Biochemist: What is the target, and where is its site?

Structural biologist: It is a helix-turn-helix protein, and the site is a hydrophobic patch on its helices, edged by charged residues and loops. Nothing here is measured: the structures are computed, and every outcome is judged from a predicted interface.

Biochemist: The target reads: MTRVPTHPGKFIANDVLQEYGLTQQELADMLKVSRLTINELAQGKRSVTPGMALRLEKLTGQSAEFWMRLQNMYDLAVTRMDMIEALQEIEPLDGTDGRNLTEDSAK

The starting 79-residue minibinder reads: HPKVERIEGLLQQVRDIVEEIQDRLPPDLVEWLYELLEENSENMKRAAAEGDEAALQRVIVIMKIILVLVQALRRMVNQ

How do they meet?

Structural biologist: Mostly through binder helix 3, whose Ile65 sits against target Phe11, Ile12, Asp15 and Trp67. From helix 2, Trp32 covers target Phe66, Arg69, Leu70 and Met73.

Biochemist: Does the binder mutant Glu39→Gln + Lys64→Arg weaken or strengthen the predicted grip?

Structural biologist: Neither, it is essentially unchanged. Glu39 only grazes the target, and Gln39 makes no stable contact. Arg64 keeps lysine's salt bridges to target Asp15 and Glu19. The starting design remains the incumbent, our best so far.

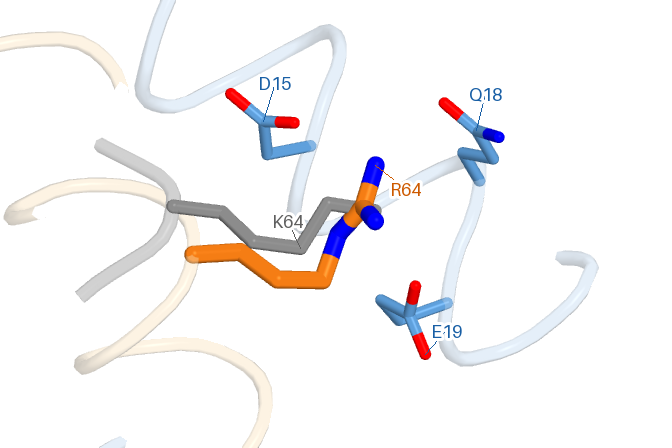
Lys64→Arg beside target Asp15, Gln18 and Glu19, with the old side chain gray, the new one orange and target residues blue. Dashes in these pictures mark polar contacts in a single prediction; a bond that most other predictions lack is treated as absent in the text.

Biochemist: Does Arg58→Glu + Val68→Ser make the binder stick better?

Structural biologist: Yes, predicted binding improves, and both edits carry forward. Ser68 stays against target Phe11 and adds a hydrogen bond to target Asp15, which valine's side chain cannot make. Glu58 loses arginine's hydrogen bond to the target Thr60 backbone, so serine is the likelier contributor, though it isn't tested alone.

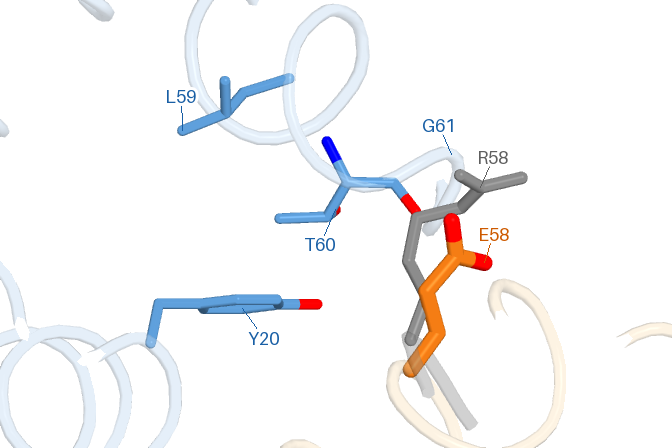
Arg58→Glu near target Tyr20 and Thr60.

Biochemist: True or false: Lys64→Glu + Leu69→Asn would boost predicted affinity.

Structural biologist: False; it falls sharply, and no reliable pose emerges. Lys64 pairs with target Glu19, which glutamate would probably repel. Leu69 lies against target Leu70 and Tyr74, an unpromising place for a polar amide.

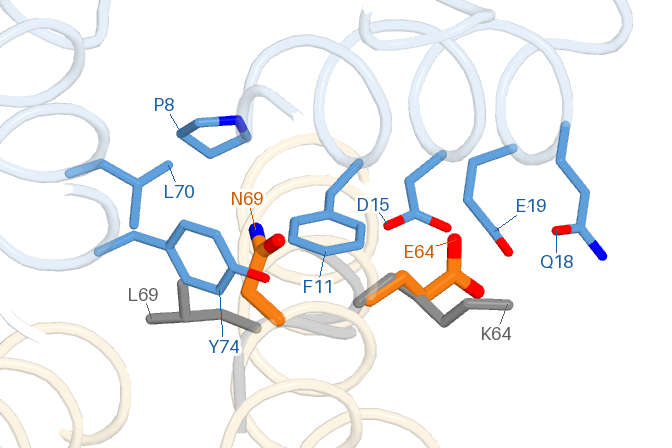
Lys64→Glu + Leu69→Asn laid onto the earlier pose, near target Asp15, Glu19, Leu70 and Tyr74.

Biochemist: Predict the effect of Glu58→Arg + Ala72→Ser on complex formation.

Structural biologist: It is predicted to be strongly favoured, making this the incumbent. The restored Arg58 rests on target Thr60, which glutamate hardly reaches. On helix 3, Ser72 trades alanine's packing against target Phe11 and Tyr74 for a hydrogen bond to the backbone of target Thr6, in a loop. Binder Asp28 also gains a salt bridge to target Arg69. Either edit could be responsible.

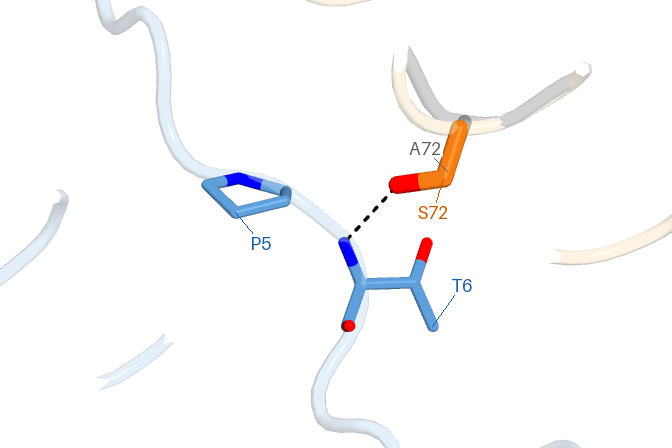
Ala72→Ser beside target Pro5 and Thr6, with the old binder laid onto the new pose.

Biochemist: Is the Arg6→Leu + Ile65→Val mutant predicted to be the better binder?

Structural biologist: No, predicted worse. Leu6, on helix 1, gives up arginine's salt bridge to target Glu19. Valine, a carbon short of isoleucine, no longer reaches target Ile12 or Trp67, probably leaving the patch underfilled.

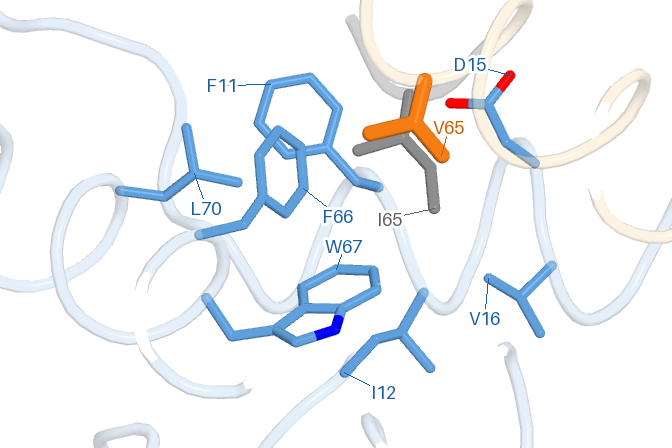
Ile65→Val among target Phe11, Ile12, Phe66 and Trp67.

Biochemist: Does Glu39→Asp + Leu73→Phe loosen or tighten the modelled grip?

Structural biologist: It loosens it greatly. Position 39 contributes little before or after, and Phe73 meets target Met73 just as leucine does. Elsewhere, Ser68 loses its bond to target Asp15 and Ile65 loses target Ile12. Perhaps the bulkier ring unsettles helix 3.

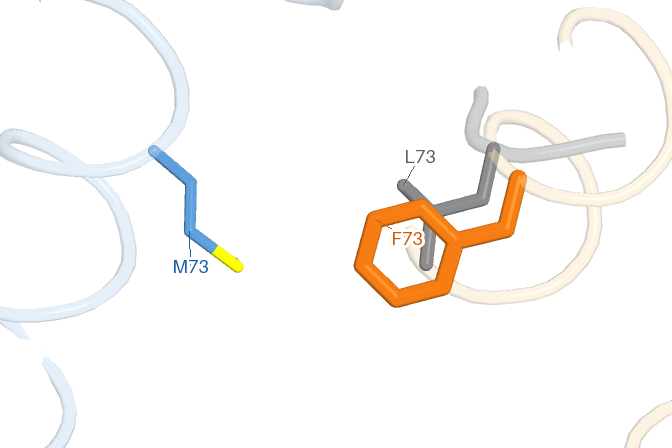
Leu73→Phe beside target Met73.

Biochemist: Is Arg58→Met + Ile65→Lys expected to stick better?

Structural biologist: No, predicted binding is far worse, without a trustworthy pose. Methionine replaces the arginine on target Thr60. The likelier trouble is lysine, which would bury a charge where Ile65 nestles among the target's aromatic rings.

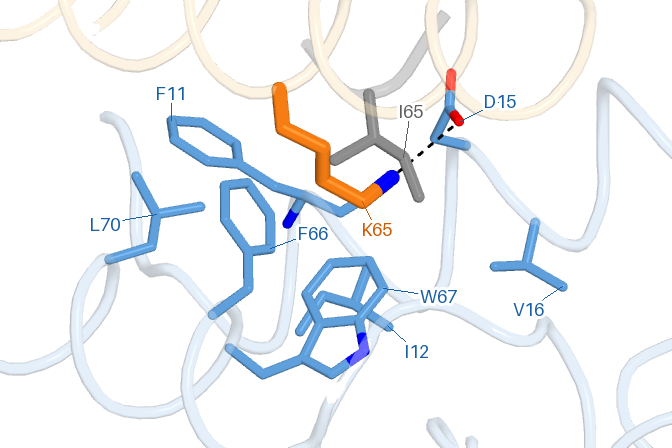
Ile65→Lys among target Phe11, Ile12, Phe66 and Trp67.

Biochemist: True or false: Asp28→Tyr + Trp32→Asp would raise computed affinity.

Structural biologist: False; it drops steeply, and the pose shifts. Tyr28 exchanges the salt bridge with target Arg69 for a hydrogen bond and packing with target Arg80. Small, charged Asp32 only brushes the surface tryptophan covers, losing target Phe66 altogether. The new contacts apparently cannot compensate.

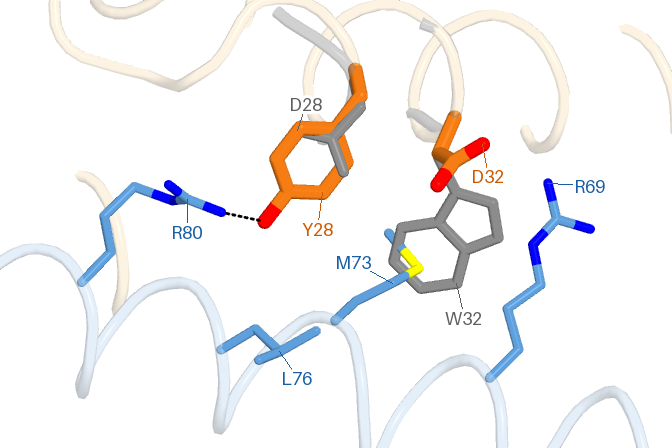
Asp28→Tyr + Trp32→Asp near target Arg69, Met73 and Arg80, with the old binder laid onto the new pose.

Biochemist: What does Leu73→Glu + Gln79→Tyr do to complex formation?

Structural biologist: It is predicted to be strongly disfavoured. Glu73 nearly loses target Met73, whose nonpolar side chain probably prefers leucine. At the binder's tail, Tyr79 keeps target Arg3 but loses target Met1. Ser72's hydrogen bond disappears too.

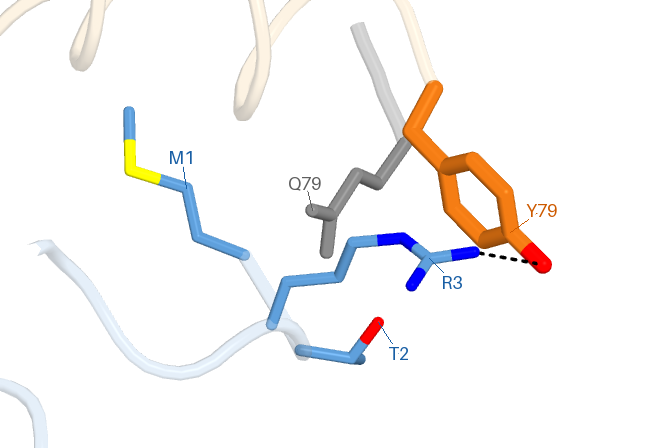
Gln79→Tyr beside target Met1, Thr2 and Arg3.

Biochemist: Is Val61→Ile + Ser68→Leu predicted to be the better binder?

Structural biologist: No, predicted far worse. Ile61 keeps target Glu19 and Tyr20 but loses target Val16. Leu68 still meets target Phe11, yet cannot hydrogen-bond to target Asp15. Added bulk may keep the helix from seating closely.

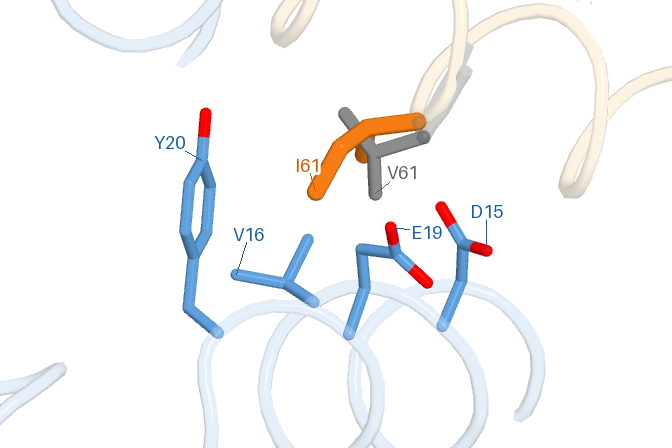
Val61→Ile near target Val16, Glu19 and Tyr20.

Biochemist: Does Leu73→Phe + Arg75→Glu weaken or strengthen the expected grip?

Structural biologist: It weakens it considerably. Glu75 swaps arginine's hydrogen bond to target Thr6 for a salt bridge with target Arg3, while Ser72 loses its backbone partner. Phe73 still touches target Met73, but both mutants carrying it fare badly, which makes the ring suspect.

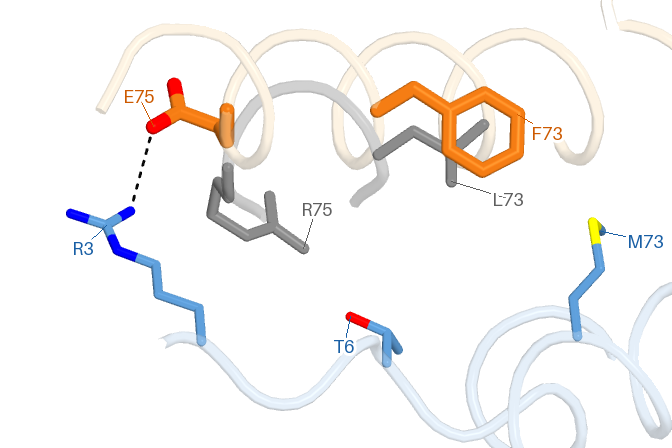
Leu73→Phe + Arg75→Glu near target Arg3, Thr6 and Met73.

Biochemist: Does Lys64→Arg + Ser72→Leu help the binder stick?

Structural biologist: No, predicted binding is much worse. Arg64 keeps target Gln18 and Glu19 and adds a salt bridge to target Asp15. Leu72 abandons the target Thr6 backbone for target Tyr74. Since Arg64 appears in an earlier neutral mutant, losing serine is the more plausible cause.

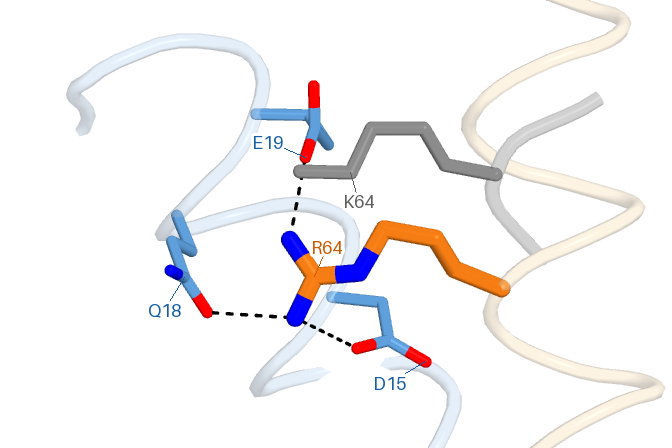
Lys64→Arg near target Asp15, Gln18 and Glu19.

Biochemist: True or false: Ser68→Ala + Leu69→Val would boost modelled affinity.

Structural biologist: False; it goes far down. Ala68 stays against target Phe11 but lacks the hydroxyl for target Asp15. Val69 retains target Leu70 and adds target Phe11, although valine generally suits helices less than leucine. The missing hydrogen bond may matter, but these edits can't be separated.

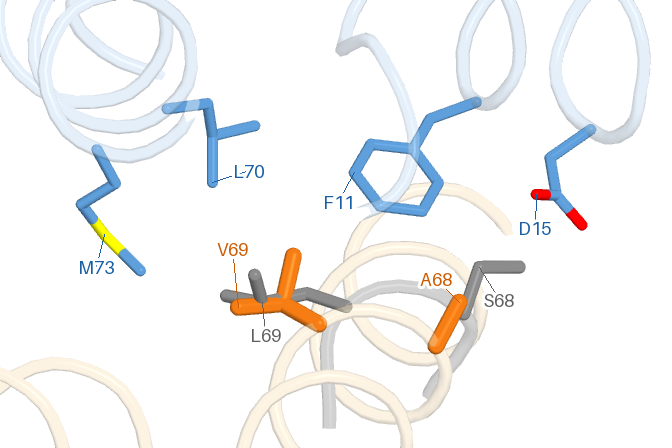
Ser68→Ala + Leu69→Val near target Phe11, Asp15 and Leu70.

Biochemist: Predict the outcome of Leu36→Lys + Gln57→Arg for the complex.

Structural biologist: Its formation is predicted to be favoured, and this becomes the incumbent. Arg57, on helix 3, keeps glutamine's packing with target Tyr20 and hydrogen bond to the target Glu19 backbone, and adds a salt bridge to that glutamate. Lys36, on helix 2, preserves leucine's contact with target Phe66, presumably through its hydrocarbon stem. The new charge pair is a plausible explanation.

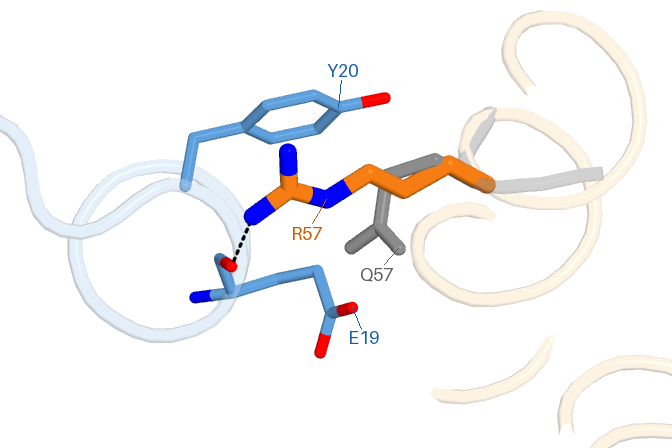
Gln57→Arg beside target Glu19 and Tyr20.

Biochemist: Is Ile60→Met + Gln79→Glu predicted to bind better?

Structural biologist: No, predicted worse. Met60 scarcely reaches target Glu19, where isoleucine packs, and Arg6 loses its salt bridge there. Glu79 forfeits a backbone hydrogen bond with target Arg3 and forms no lasting charge pair in return.

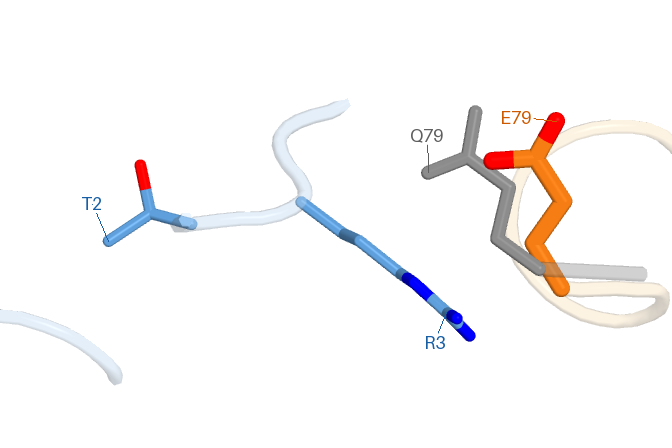
Gln79→Glu near target Thr2 and Arg3.

Biochemist: Does Arg57→Asn + Gln79→Tyr strengthen or weaken the computed grip?

Structural biologist: It weakens it a great deal. Short, neutral Asn57 still touches target Tyr20 but loses both the salt bridge and the hydrogen bond to target Glu19. Tyr79 lets go of target Arg3 and merely skims target Met1.

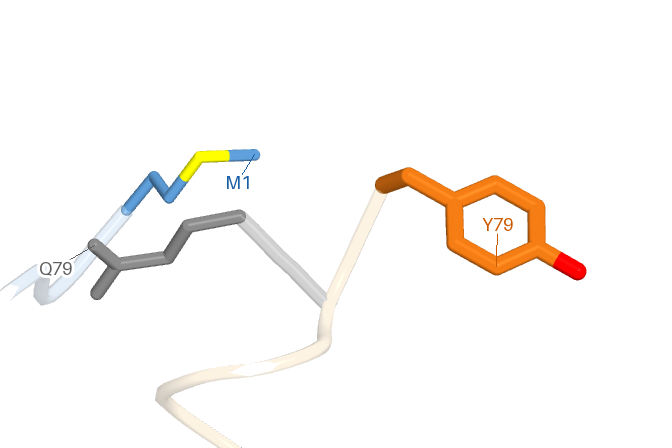
Gln79→Tyr near target Met1, with the old binder laid onto the new pose.

Biochemist: Would Arg57→His + Ile65→Met stick better?

Structural biologist: No, predicted binding is far worse, and the pose is too uncertain to read. Histidine lacks arginine's reach and dependable charge for target Glu19. Methionine is hydrophobic, but may not reproduce isoleucine's branched fit against target Phe11 and Trp67.

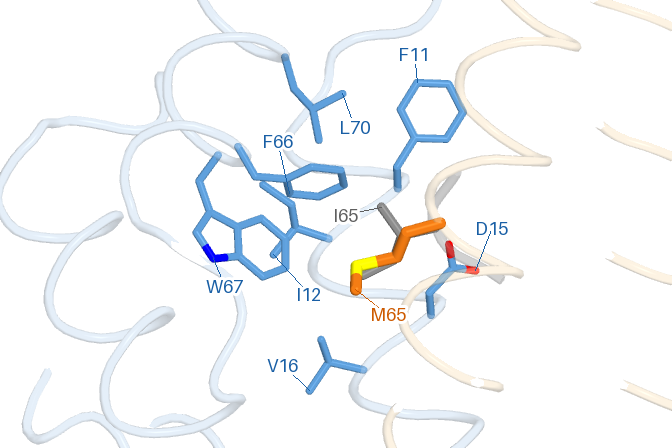
Ile65→Met among target Phe11, Ile12 and Trp67.

Biochemist: True or false: Val61→Leu + Ile62→Tyr would lift predicted affinity.

Structural biologist: False; it declines sharply. Leu61 keeps valine's partners and adds target Asp15. Tyr62 hydrogen-bonds to the backbone of target Thr60 and Gln62, but leaves target Trp67. Ile65 loses target Ile12 and Ser68 its hydrogen bond, suggesting that larger residues disturb the central fit.

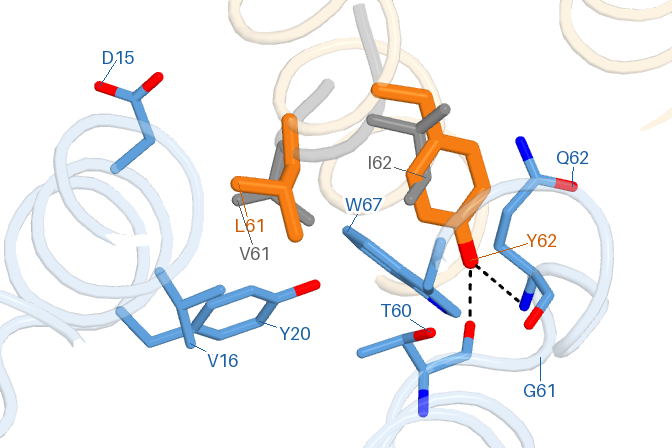
Val61→Leu + Ile62→Tyr near target Val16, Thr60, Gln62 and Trp67.

Biochemist: How does Arg57→Ala + Arg58→Glu affect complex formation?

Structural biologist: It is predicted to be heavily disfavoured, with no dependable pose. Alanine cannot form arginine's salt bridge to target Glu19, and glutamate replaces the arginine spanning target Tyr20 and Thr60. Glu58 features in an earlier improvement, so it may not be the main cause.

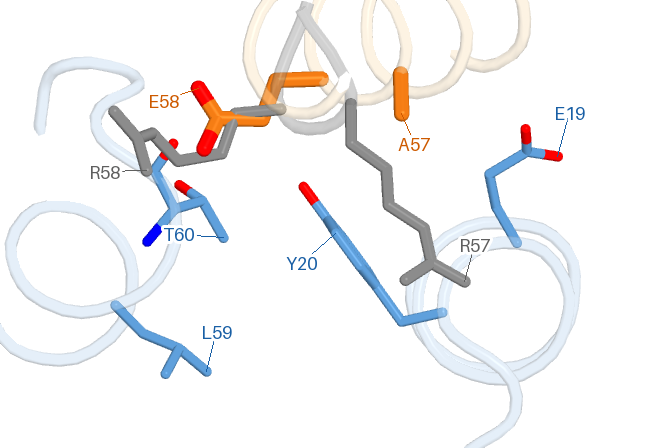
Arg57→Ala + Arg58→Glu near target Glu19, Tyr20 and Thr60.

Biochemist: Which design is best overall?

Structural biologist: The one carrying Leu36→Lys + Gln57→Arg + Val68→Ser + Ala72→Ser. It is predicted to bind far better than the start, with a confidently modelled interface.

Its sequence is: HPKVERIEGLLQQVRDIVEEIQDRLPPDLVEWLYEKLEENSENMKRAAAEGDEAALRRVIVIMKIILSLVQSLRRMVNQ

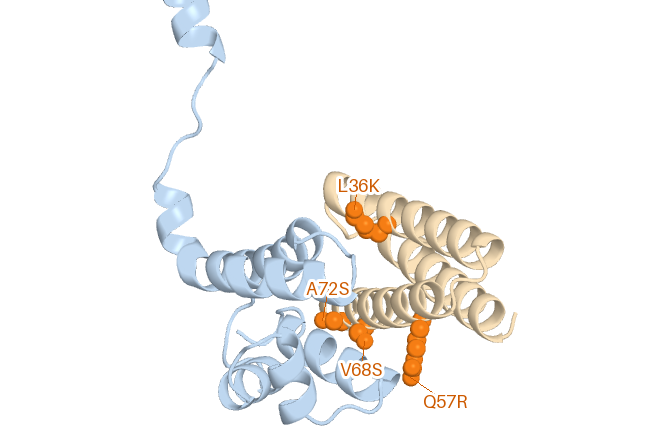
The final complex, with the target pale blue, the binder pale orange and side chains that differ from the start as orange spheres.

Biochemist: What does this target want from a binder?

Structural biologist: The predictions favour a closely fitted hydrophobic centre on helix 3: Ile65 against target Phe11, Ile12 and Trp67, flanked by Val61, Ile62 and Leu69. Trp32 from helix 2 covers target Phe66, with Asp28 pairing with target Arg69 nearby.

Around that centre, they favour positive side chains at binder positions 6, 57 and 64, facing target Glu19, and arginine at 58 beside target Thr60. Small hydroxyls suit binder positions 68 and 72, where they reach target Asp15 and Thr6. Arg75 and Gln79 hold the target's N-terminal loop.

Since edits come in pairs, individual blame is inferred. Still, the predictions argue against charge or reshaping at binder position 65, extra bulk at 61, 62, 68 or 72, replacing Trp32 or Leu73, and removing positive charge near target Glu19.